# Nanobody mutations against a DUF11 domain-containing protein

The target is a DUF11 domain-containing protein from Streptomycetaceae.

Target sequence: MLTSPASAEAAWDSYSIDRQTVRPGETFTITMTLTNTETTDIVFSYEYIEPNWPMNVTPGIVEAVGCGGDVTDCSVSGKTAVFHPRVPIAPGDSRSVTFTARALPPPVPGSGPMRLSWSPYMYYEYDYTPGGPLHSRIHQAWVPQLTVETDYS

Starting nanobody binder, numbered sequentially along the chain: QVQLVESGGGSVQAGGSLRLSCAASGSISNILLLGWYRQAPGKQRELVAAIFEDGDTFYADFVKGRFTISRDNAKNTVYLQMNSLKPEDTAVYYCKAVEIDRDNPDGHTDYWGQGTQVTVSS

Predicted complex (target, then binder):
């Protein structure tokens, strides 16, 4: 049984972003992977991503343009993506999803670079006891390297 | 503290409709989702429909467009409109609220209602 708190976070979450700097019109992709470290199937999973405040409420800067991966479905709206990774996820199996966004022109001419970061949410339900109540867990990632900076030069 | 109270369950013939309501009392300041779950005898409790804080909705595959989840403007009540009911929809239906709670080791707190029986006869 894998019971270490530190390994649980590291073992069942991973995140990557395919670039560190983005110019207006260019896209970038964040990949998020959920690994089932529970002892029973995950039977429902929801993942949510938007820029951290204040960029989530600042007009412009970035727009969500696509989502995909190993999902039952996903959608984008504004700066946000929502995913339902394909279920069931057996113990030890993983699902990877992708979020694609595009940098927009600077909000005001002469703006300096904008720094975007993300702290995605993962919520999932799993059945620890047959016939009993579902178990659930939420995890909000704190991933300092999950950042991109705009390049308005 | 937070209490969830379901209402609207009952018995109907196949093809009929029911509307379930769930009222939340108390303060929930950071809701991730409000949802309806069901459990038939001898089966695992399963998600039926959920509505998230941003208004996004999710439906289990077995719903197939027959049910609609909604939330009123006050955000304290969630509904499940159930149309074209089938005998296999017979179950106890539970309301659930998930609150993001950074002080909880699990990152959240689940609140469950006591359940309301739905019985669909052929």
């Amino acid at each position: 049984m894998l019971t270490s708190p530190a390994s649980a976070e590291a073992a069942w979450d991973s995140y990557s972003i395919d670039r560190q700097t983005v110019r207006p019109g260019e896209t970038f992709t964040i990949t998020m992977t959920l690994t089932n470290t529970e002892t029973t199937d995950i039977v429902f999973s929801y993942e949510y991503i938007e820029p951290n405040w204040p960029m989530n409420v600042t007009p412009g800067i970035v727009e969500a343009v696509g989502c995909g991966g190993d999902v039952t479905d996903c959608s984008v709206s504004g700066k946000t993506a929502v995913f339902h990774p394909r279920v069931p996820i057996a113990p030890g199996d993983s699902r990877s999803v992708t979020f694609t966004a595009r940098a927009l022109p600077p909000p005001v001419p002469g703006s300096g670079p904008m720094r975007l970061s993300w702290s995605p949410y993962m919520y999932y339900e799993y059945d620890y006891t047959p016939g009993g109540p579902l178990h659930s867990r939420i995890h909000q990632a704190w991933v300092p390297q999950l950042t991109v900076e705009t390049d308005y030069s | 503290q937070v209490q969830l109270v379901e209402s609207g369950g009952g018995s109907v013939q196949a093809g009929g409709s029911l509307r379930l309501s769930c009222a939340a009392s108390g303060s929930i300041s950071n809701i991730l989702l409000l949802g309806w779950y069901r459990q038939a005898p001898g089966k695992q409790r399963e998600l039926v429909a959920a509505i998230f804080e941003d208004g996004d909705t999710f439906y289990a595959d077995f719903v197939k467009g027959r049910f609609t989840i909604s939330r009123d403007n006050a955000k304290n009540t969630v509904y499940l409109q159930m149309n074209s009911l089938k005998p296999e929809d017979t179950a106890v239906y539970y309301c659930k609220a998930v609150e993001i709670d950074r002080d909880n080791p699990d990152g959240h707190t689940d609140y469950w209602g006591q359940g309301t029986q739905v019985t669909v006869s052929s």

All structures and outcomes here are computed predictions, untested by experiment.

## Aspartate 54 to asparagine, phenylalanine 58 to tyrosine

Q: How do these two mutations in the binder's CDR2 compare with the starting template?

A: They give a predicted gain, and the mutant becomes the template. Tyr58 keeps phenylalanine's packing against target Phe44 and His84 while adding a hydroxyl. Asn54 sheds a negative charge and grazes target Tyr46 as well as Val82. Either mutation could be responsible.

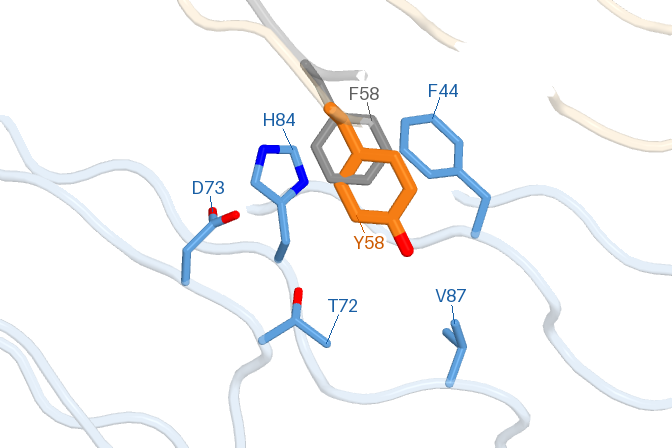
Phenylalanine 58 (gray) to tyrosine (orange), with target residues including Phe44 and His84 in blue. Here and below, any dashes link polar atoms that lie close in one sampled model; only those that persist from model to model count as bonds in the text.

## Tyrosine 58 to isoleucine

Q: What happens when this CDR2 ring becomes a branched aliphatic side chain?

A: The result is a predicted loss, so Tyr58 stays. Isoleucine still meets target Phe44 and His84, but a flat ring probably fits these aromatic neighbors better.

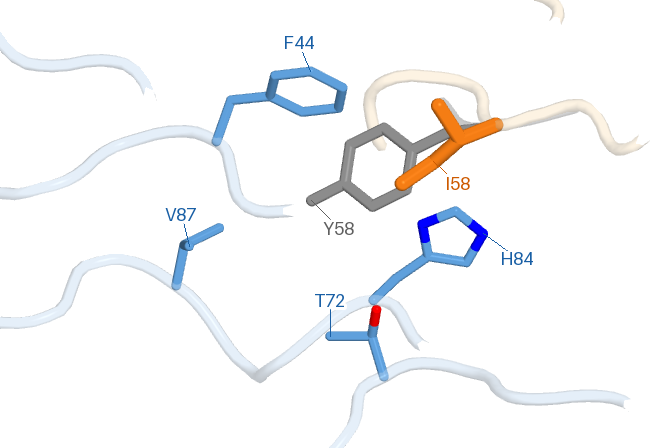
Tyrosine 58 to isoleucine, with target Phe44 and His84.

## Phenylalanine 52 to leucine

Q: How does leucine fare at this CDR2 position?

A: A large predicted loss follows, and the template is unchanged. Phe52 lies against target Phe44, Tyr46 and His84, whereas leucine reaches only Tyr46. The broader ring seems necessary to span this aromatic patch.

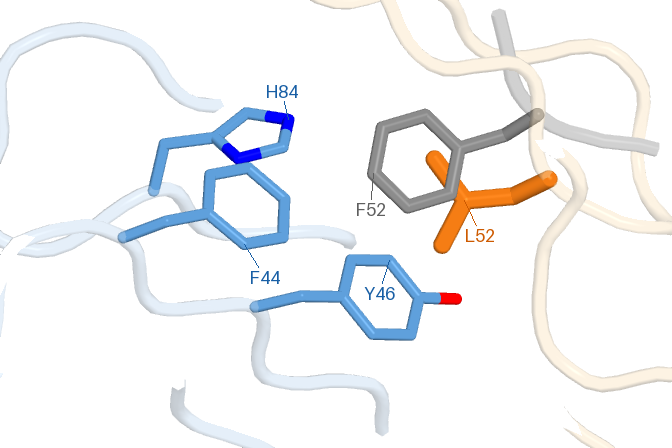
Phenylalanine 52 to leucine, with target Phe44, Tyr46 and His84.

## Leucine 33 to serine, alanine 50 to glycine, aspartate 110 to leucine

Q: What comes of mutating CDR1, CDR2 and CDR3 together?

A: This mutant suffers a large predicted loss and is dropped. In the template, Leu33 rests on target Tyr123, Asp110 hydrogen-bonds to target Ser136, and Ala50 has no consistent partner. Serine offers less nonpolar surface, leucine cannot make that bond, and glycine adds flexibility. The mutant cannot be placed reliably on the target, and the causes remain entangled.

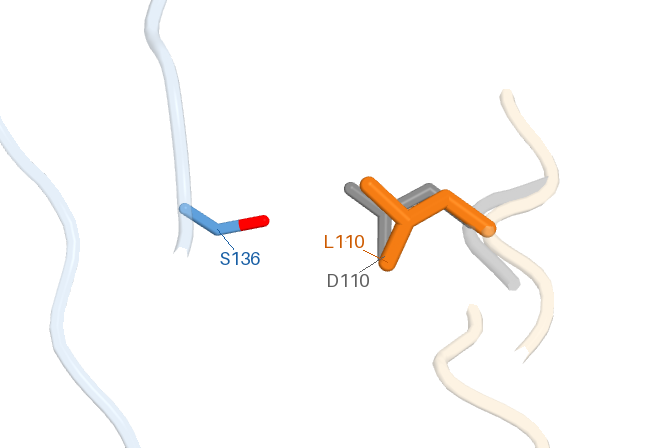
Aspartate 110 to leucine beside target Ser136, with the mutant laid onto the template's pose.

## Aspartate 56 to isoleucine, histidine 108 to glycine

Q: What do a nonpolar residue in CDR2 and a glycine in CDR3 do?

A: Together they cause a large predicted loss, and neither is kept. The template's Asp56 only brushes target Val82 and His84, while His108 hydrogen-bonds to target Ser136 and lies against Arg137 and Ile138. Removing the histidine side chain is a plausible cause, but Ile56 may contribute, and the mutant's position is too uncertain to inspect.

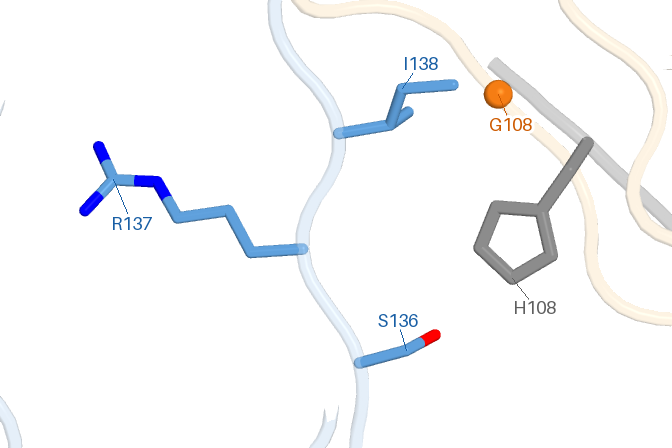
Histidine 108 to glycine, with target Ser136, Arg137 and Ile138.

## Leucine 33 to valine

Q: What is the effect of shortening this CDR1 side chain?

A: It brings a large predicted loss, so leucine remains. Valine still touches target Tyr123, but binder Leu32 loses target Tyr46 and binder Phe52 loses target His84. New contacts, including binder Gln44 with target Tyr128, do not compensate. The shorter, beta-branched side chain may make the binder sit differently.

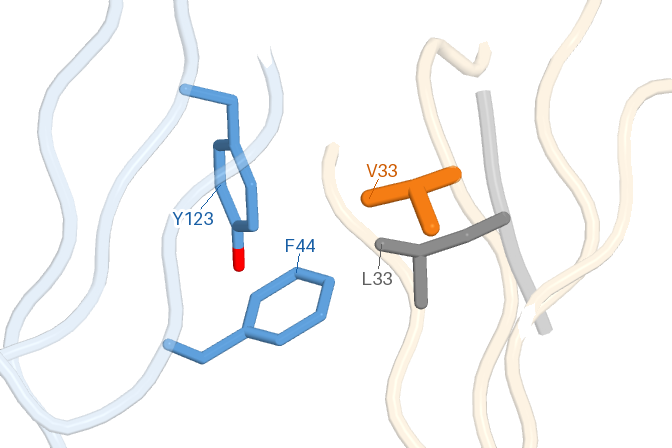
Leucine 33 to valine, with target Phe44 and Tyr123.

## Aspartate 106 to glutamate

Q: How does an extra methylene in this CDR3 side chain affect the design?

A: The predicted gain is large, and this mutant becomes the template. Asp106 merely skims target Ile138, whereas Glu106 settles against target His139. Neighboring binder Pro105 now packs against target Gln140 and forms a backbone hydrogen bond with it. With the charge unchanged, extra reach probably helps seat the loop along this strand.

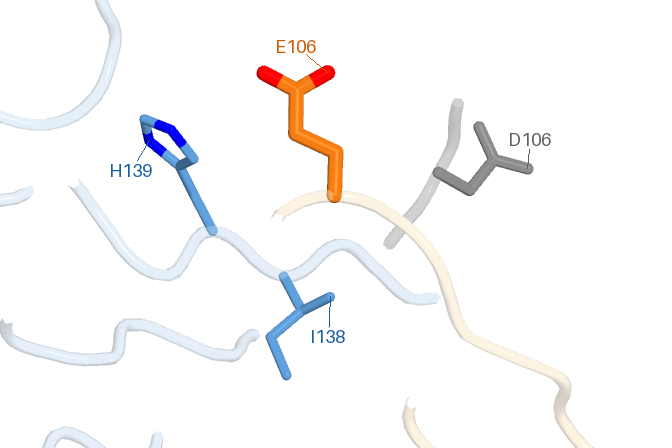
Aspartate 106 to glutamate, with target Ile138 and His139 and the old binder laid onto the new pose.

## Leucine 32 to phenylalanine

Q: What does a ring at this CDR1 position do?

A: It produces a predicted loss, leaving the template as it is. Phe32 retains leucine's contacts with target Tyr46 and Tyr123 and adds Ile138. Binder Asn54 and Glu106 gain hydrogen bonds to target Tyr46 and His139, respectively. However, binder Ile100 leaves target Tyr121, and Pro105's backbone bond to target Gln140 disappears. Accommodating the ring may cost more than it returns here.

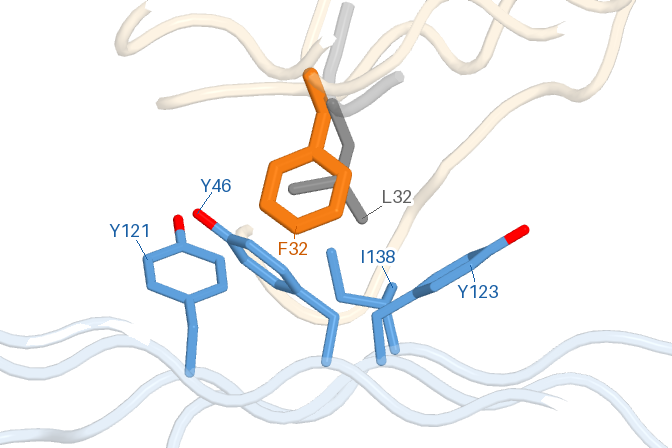
Leucine 32 to phenylalanine, with target Tyr46, Tyr121, Tyr123 and Ile138.

## Leucine 32 to phenylalanine, aspartate 56 to serine

Q: How does that CDR1 ring fare alongside a small, neutral CDR2 residue?

A: The prediction is essentially unchanged, and the template stays. Phe32 now also reaches target Tyr121, while Ser56 just grazes target Tyr46 and Val82. Binder Asn54 hydrogen-bonds to target Tyr46, and Pro105 gains target Tyr121 but loses its backbone bond. Compared with Phe32 alone, serine appears to offset the penalty, perhaps by letting CDR2 settle closer.

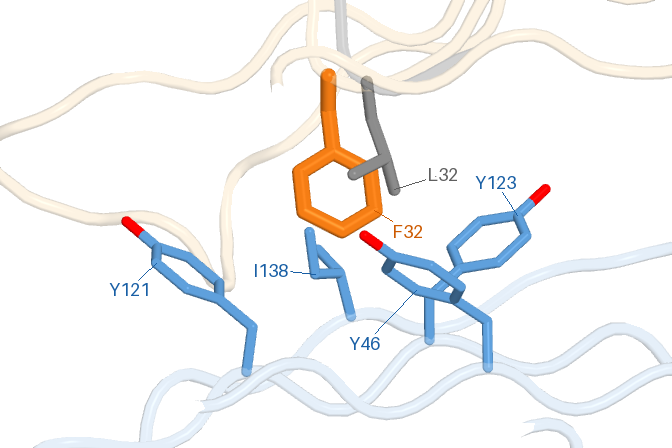
Leucine 32 to phenylalanine in the double mutant, with target Tyr46, Tyr121, Tyr123 and Ile138.

## Leucine 33 to arginine, asparagine 54 to isoleucine

Q: What follows from adding a charge to CDR1 and a nonpolar residue to CDR2?

A: The pair is discarded after a large predicted loss. Arginine puts a charge where leucine meets target Tyr123. Isoleucine removes an amide lying lightly against target Tyr46, Tyr48 and Val82. Either could disturb the fit, and no dependable arrangement of the complex emerges.

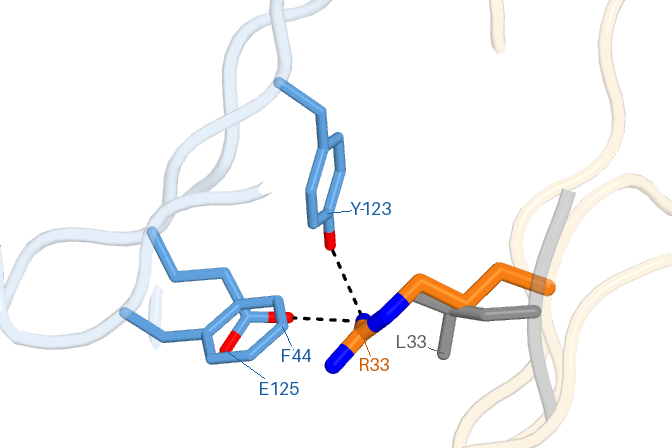
Leucine 33 to arginine, with target Phe44, Tyr123 and Glu125.

## Leucine 33 to methionine

Q: How does an unbranched, nonpolar side chain perform at this CDR1 position?

A: The predicted effect is neutral, so the template keeps leucine. Methionine holds the contact with target Tyr123 and extends to Phe44. Taken with the valine mutant, this suggests that the position needs nonpolar reach at least equal to leucine's.

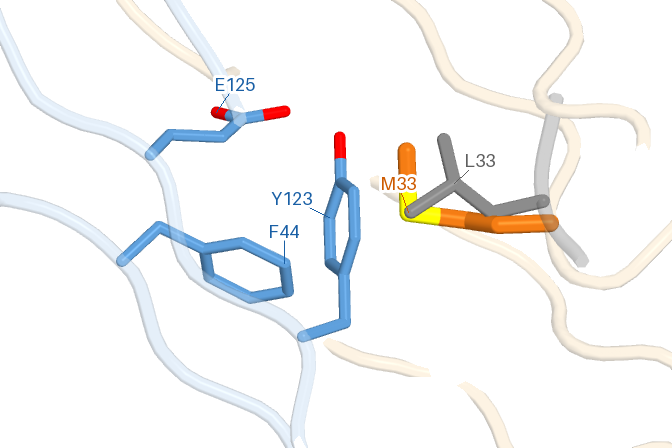
Leucine 33 to methionine, with target Phe44, Tyr123 and Glu125.

## Aspartate 56 to serine, isoleucine 100 to valine

Q: What results from smaller side chains in both CDR2 and CDR3?

A: A predicted loss results, and the template stands. Ser56 stays in faint contact with target Val82 but leaves His84. Val100 meets target Ile138 instead of isoleucine's partner, Tyr121. Since serine appears helpful alongside Phe32, valine is the likelier cause, although it is not tested alone.

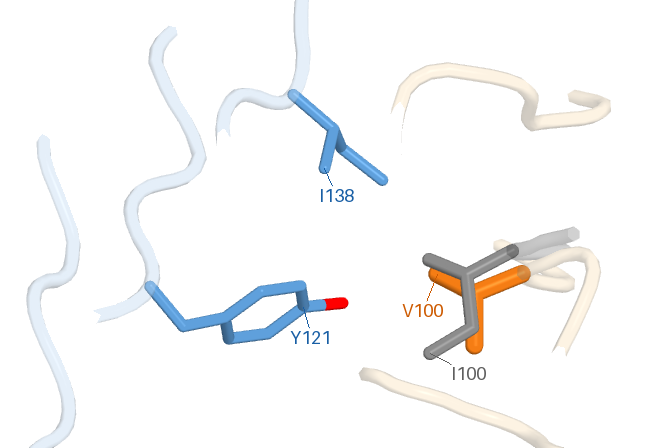
Isoleucine 100 to valine, with target Tyr121 and Ile138.

## Leucine 32 to phenylalanine, leucine 33 to methionine, aspartate 56 to serine

Q: How do these CDR1 and CDR2 mutations behave in combination?

A: They deliver a predicted gain, and all three enter the template. Phe32 spans target Tyr46, Tyr121, Tyr123 and Ile138, Met33 keeps Tyr123, and Ser56 packs against Val82. Binder Asn54 and Glu106 hydrogen-bond to target Tyr46 and His139, respectively. Binder Pro105 replaces Ile100 on target Tyr121 and gives up its backbone bond, while Phe52 loses target His84.

Only Met33 distinguishes this mutant from the neutral Phe32 and Ser56 pair, yet Met33 alone is also neutral. Its benefit apparently depends on context, with its flexible chain perhaps accommodating the adjacent ring.

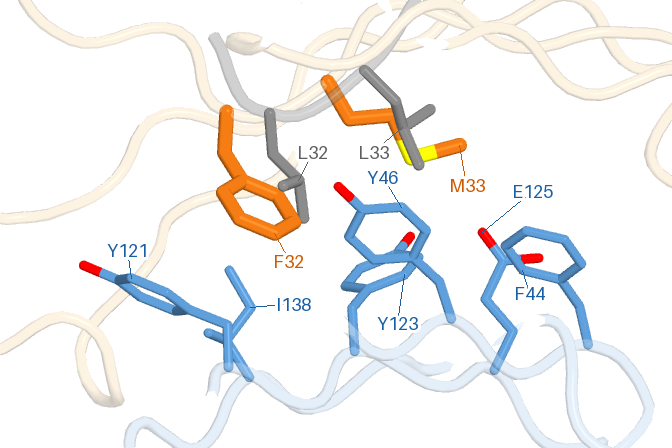
Leucine 32 to phenylalanine and leucine 33 to methionine, with target Phe44, Tyr46, Tyr121, Tyr123 and Ile138.

## Proline 105 to methionine

Q: What happens when this rigid CDR3 residue becomes long and flexible?

A: There is no appreciable predicted change, and proline stays. Methionine keeps target Tyr121 and adds Ile138 and Gln140, but binder Glu106 stops packing against target His139. These effects may cancel.

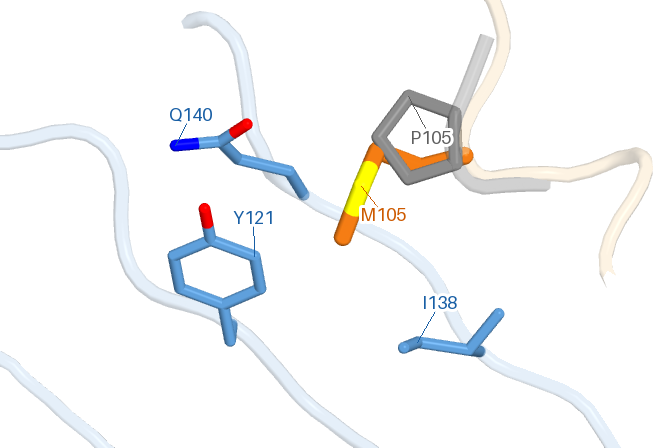
Proline 105 to methionine, with target Tyr121, Ile138 and Gln140.

## Glutamate 53 to aspartate

Q: What does shortening this acidic CDR2 residue do?

A: The mutant comes out level in the prediction, and the template is retained. Neither side chain consistently touches the target and the charge is conserved, which probably explains the tie.

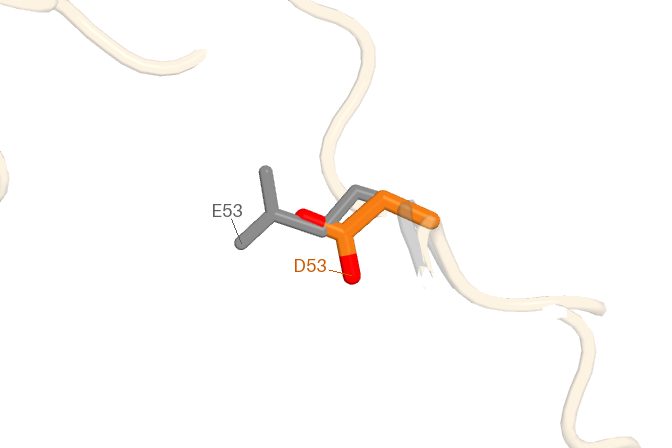
Glutamate 53 to aspartate, with no target residue close enough to draw.

## The final design

The best design carries Phe32, Met33, Asn54, Ser56, Tyr58 and Glu106. It shows a large predicted gain over the start, with a confidently modelled interface.

Final sequence: QVQLVESGGGSVQAGGSLRLSCAASGSISNIFMLGWYRQAPGKQRELVAAIFENGSTYYADFVKGRFTISRDNAKNTVYLQMNSLKPEDTAVYYCKAVEIDRDNPEGHTDYWGQGTQVTVSS

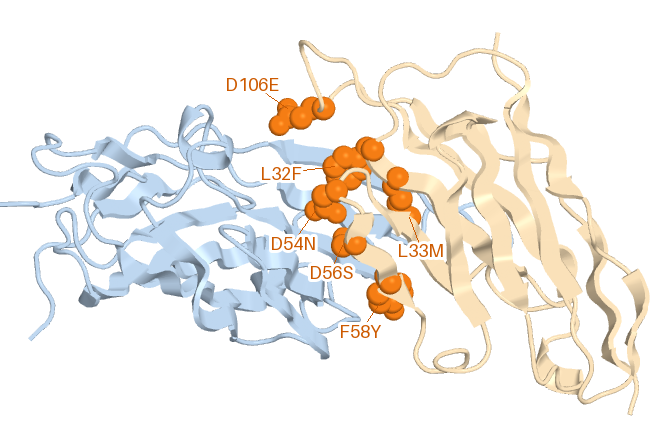
The final complex, with the target pale blue, the binder pale orange and mutated side chains as orange spheres.

## What this target wants from a binder

The predictions favor covering the target's aromatic strands with rings and long nonpolar side chains. Binder Phe52 suits target Phe44 and Tyr46, and Tyr58 suits target Phe44 and His84. Position 33 favors leucine or methionine against target Tyr123. Phe32 covers the neighboring tyrosines, but gives a gain only with Met33 and Ser56.

Polar contacts surround this patch. Glutamate at binder position 106 reaches target His139 and gives the clearest single-mutation gain. Binder Asn54 hydrogen-bonds to target Tyr46, and His108 and Asp110 to target Ser136. Binder Tyr37 and Lys96 engage target Glu125, and Lys64 pairs with target Asp73, although these three are never mutated.

The predictions disfavor aliphatic replacements at binder positions 52 and 58, valine at 33, and Phe32 alone. Serine or arginine at 33, isoleucine at 54 or 56, Gly50, Val100, Gly108 and Leu110 appear only in combinations with predicted losses, so they warrant caution without individual blame.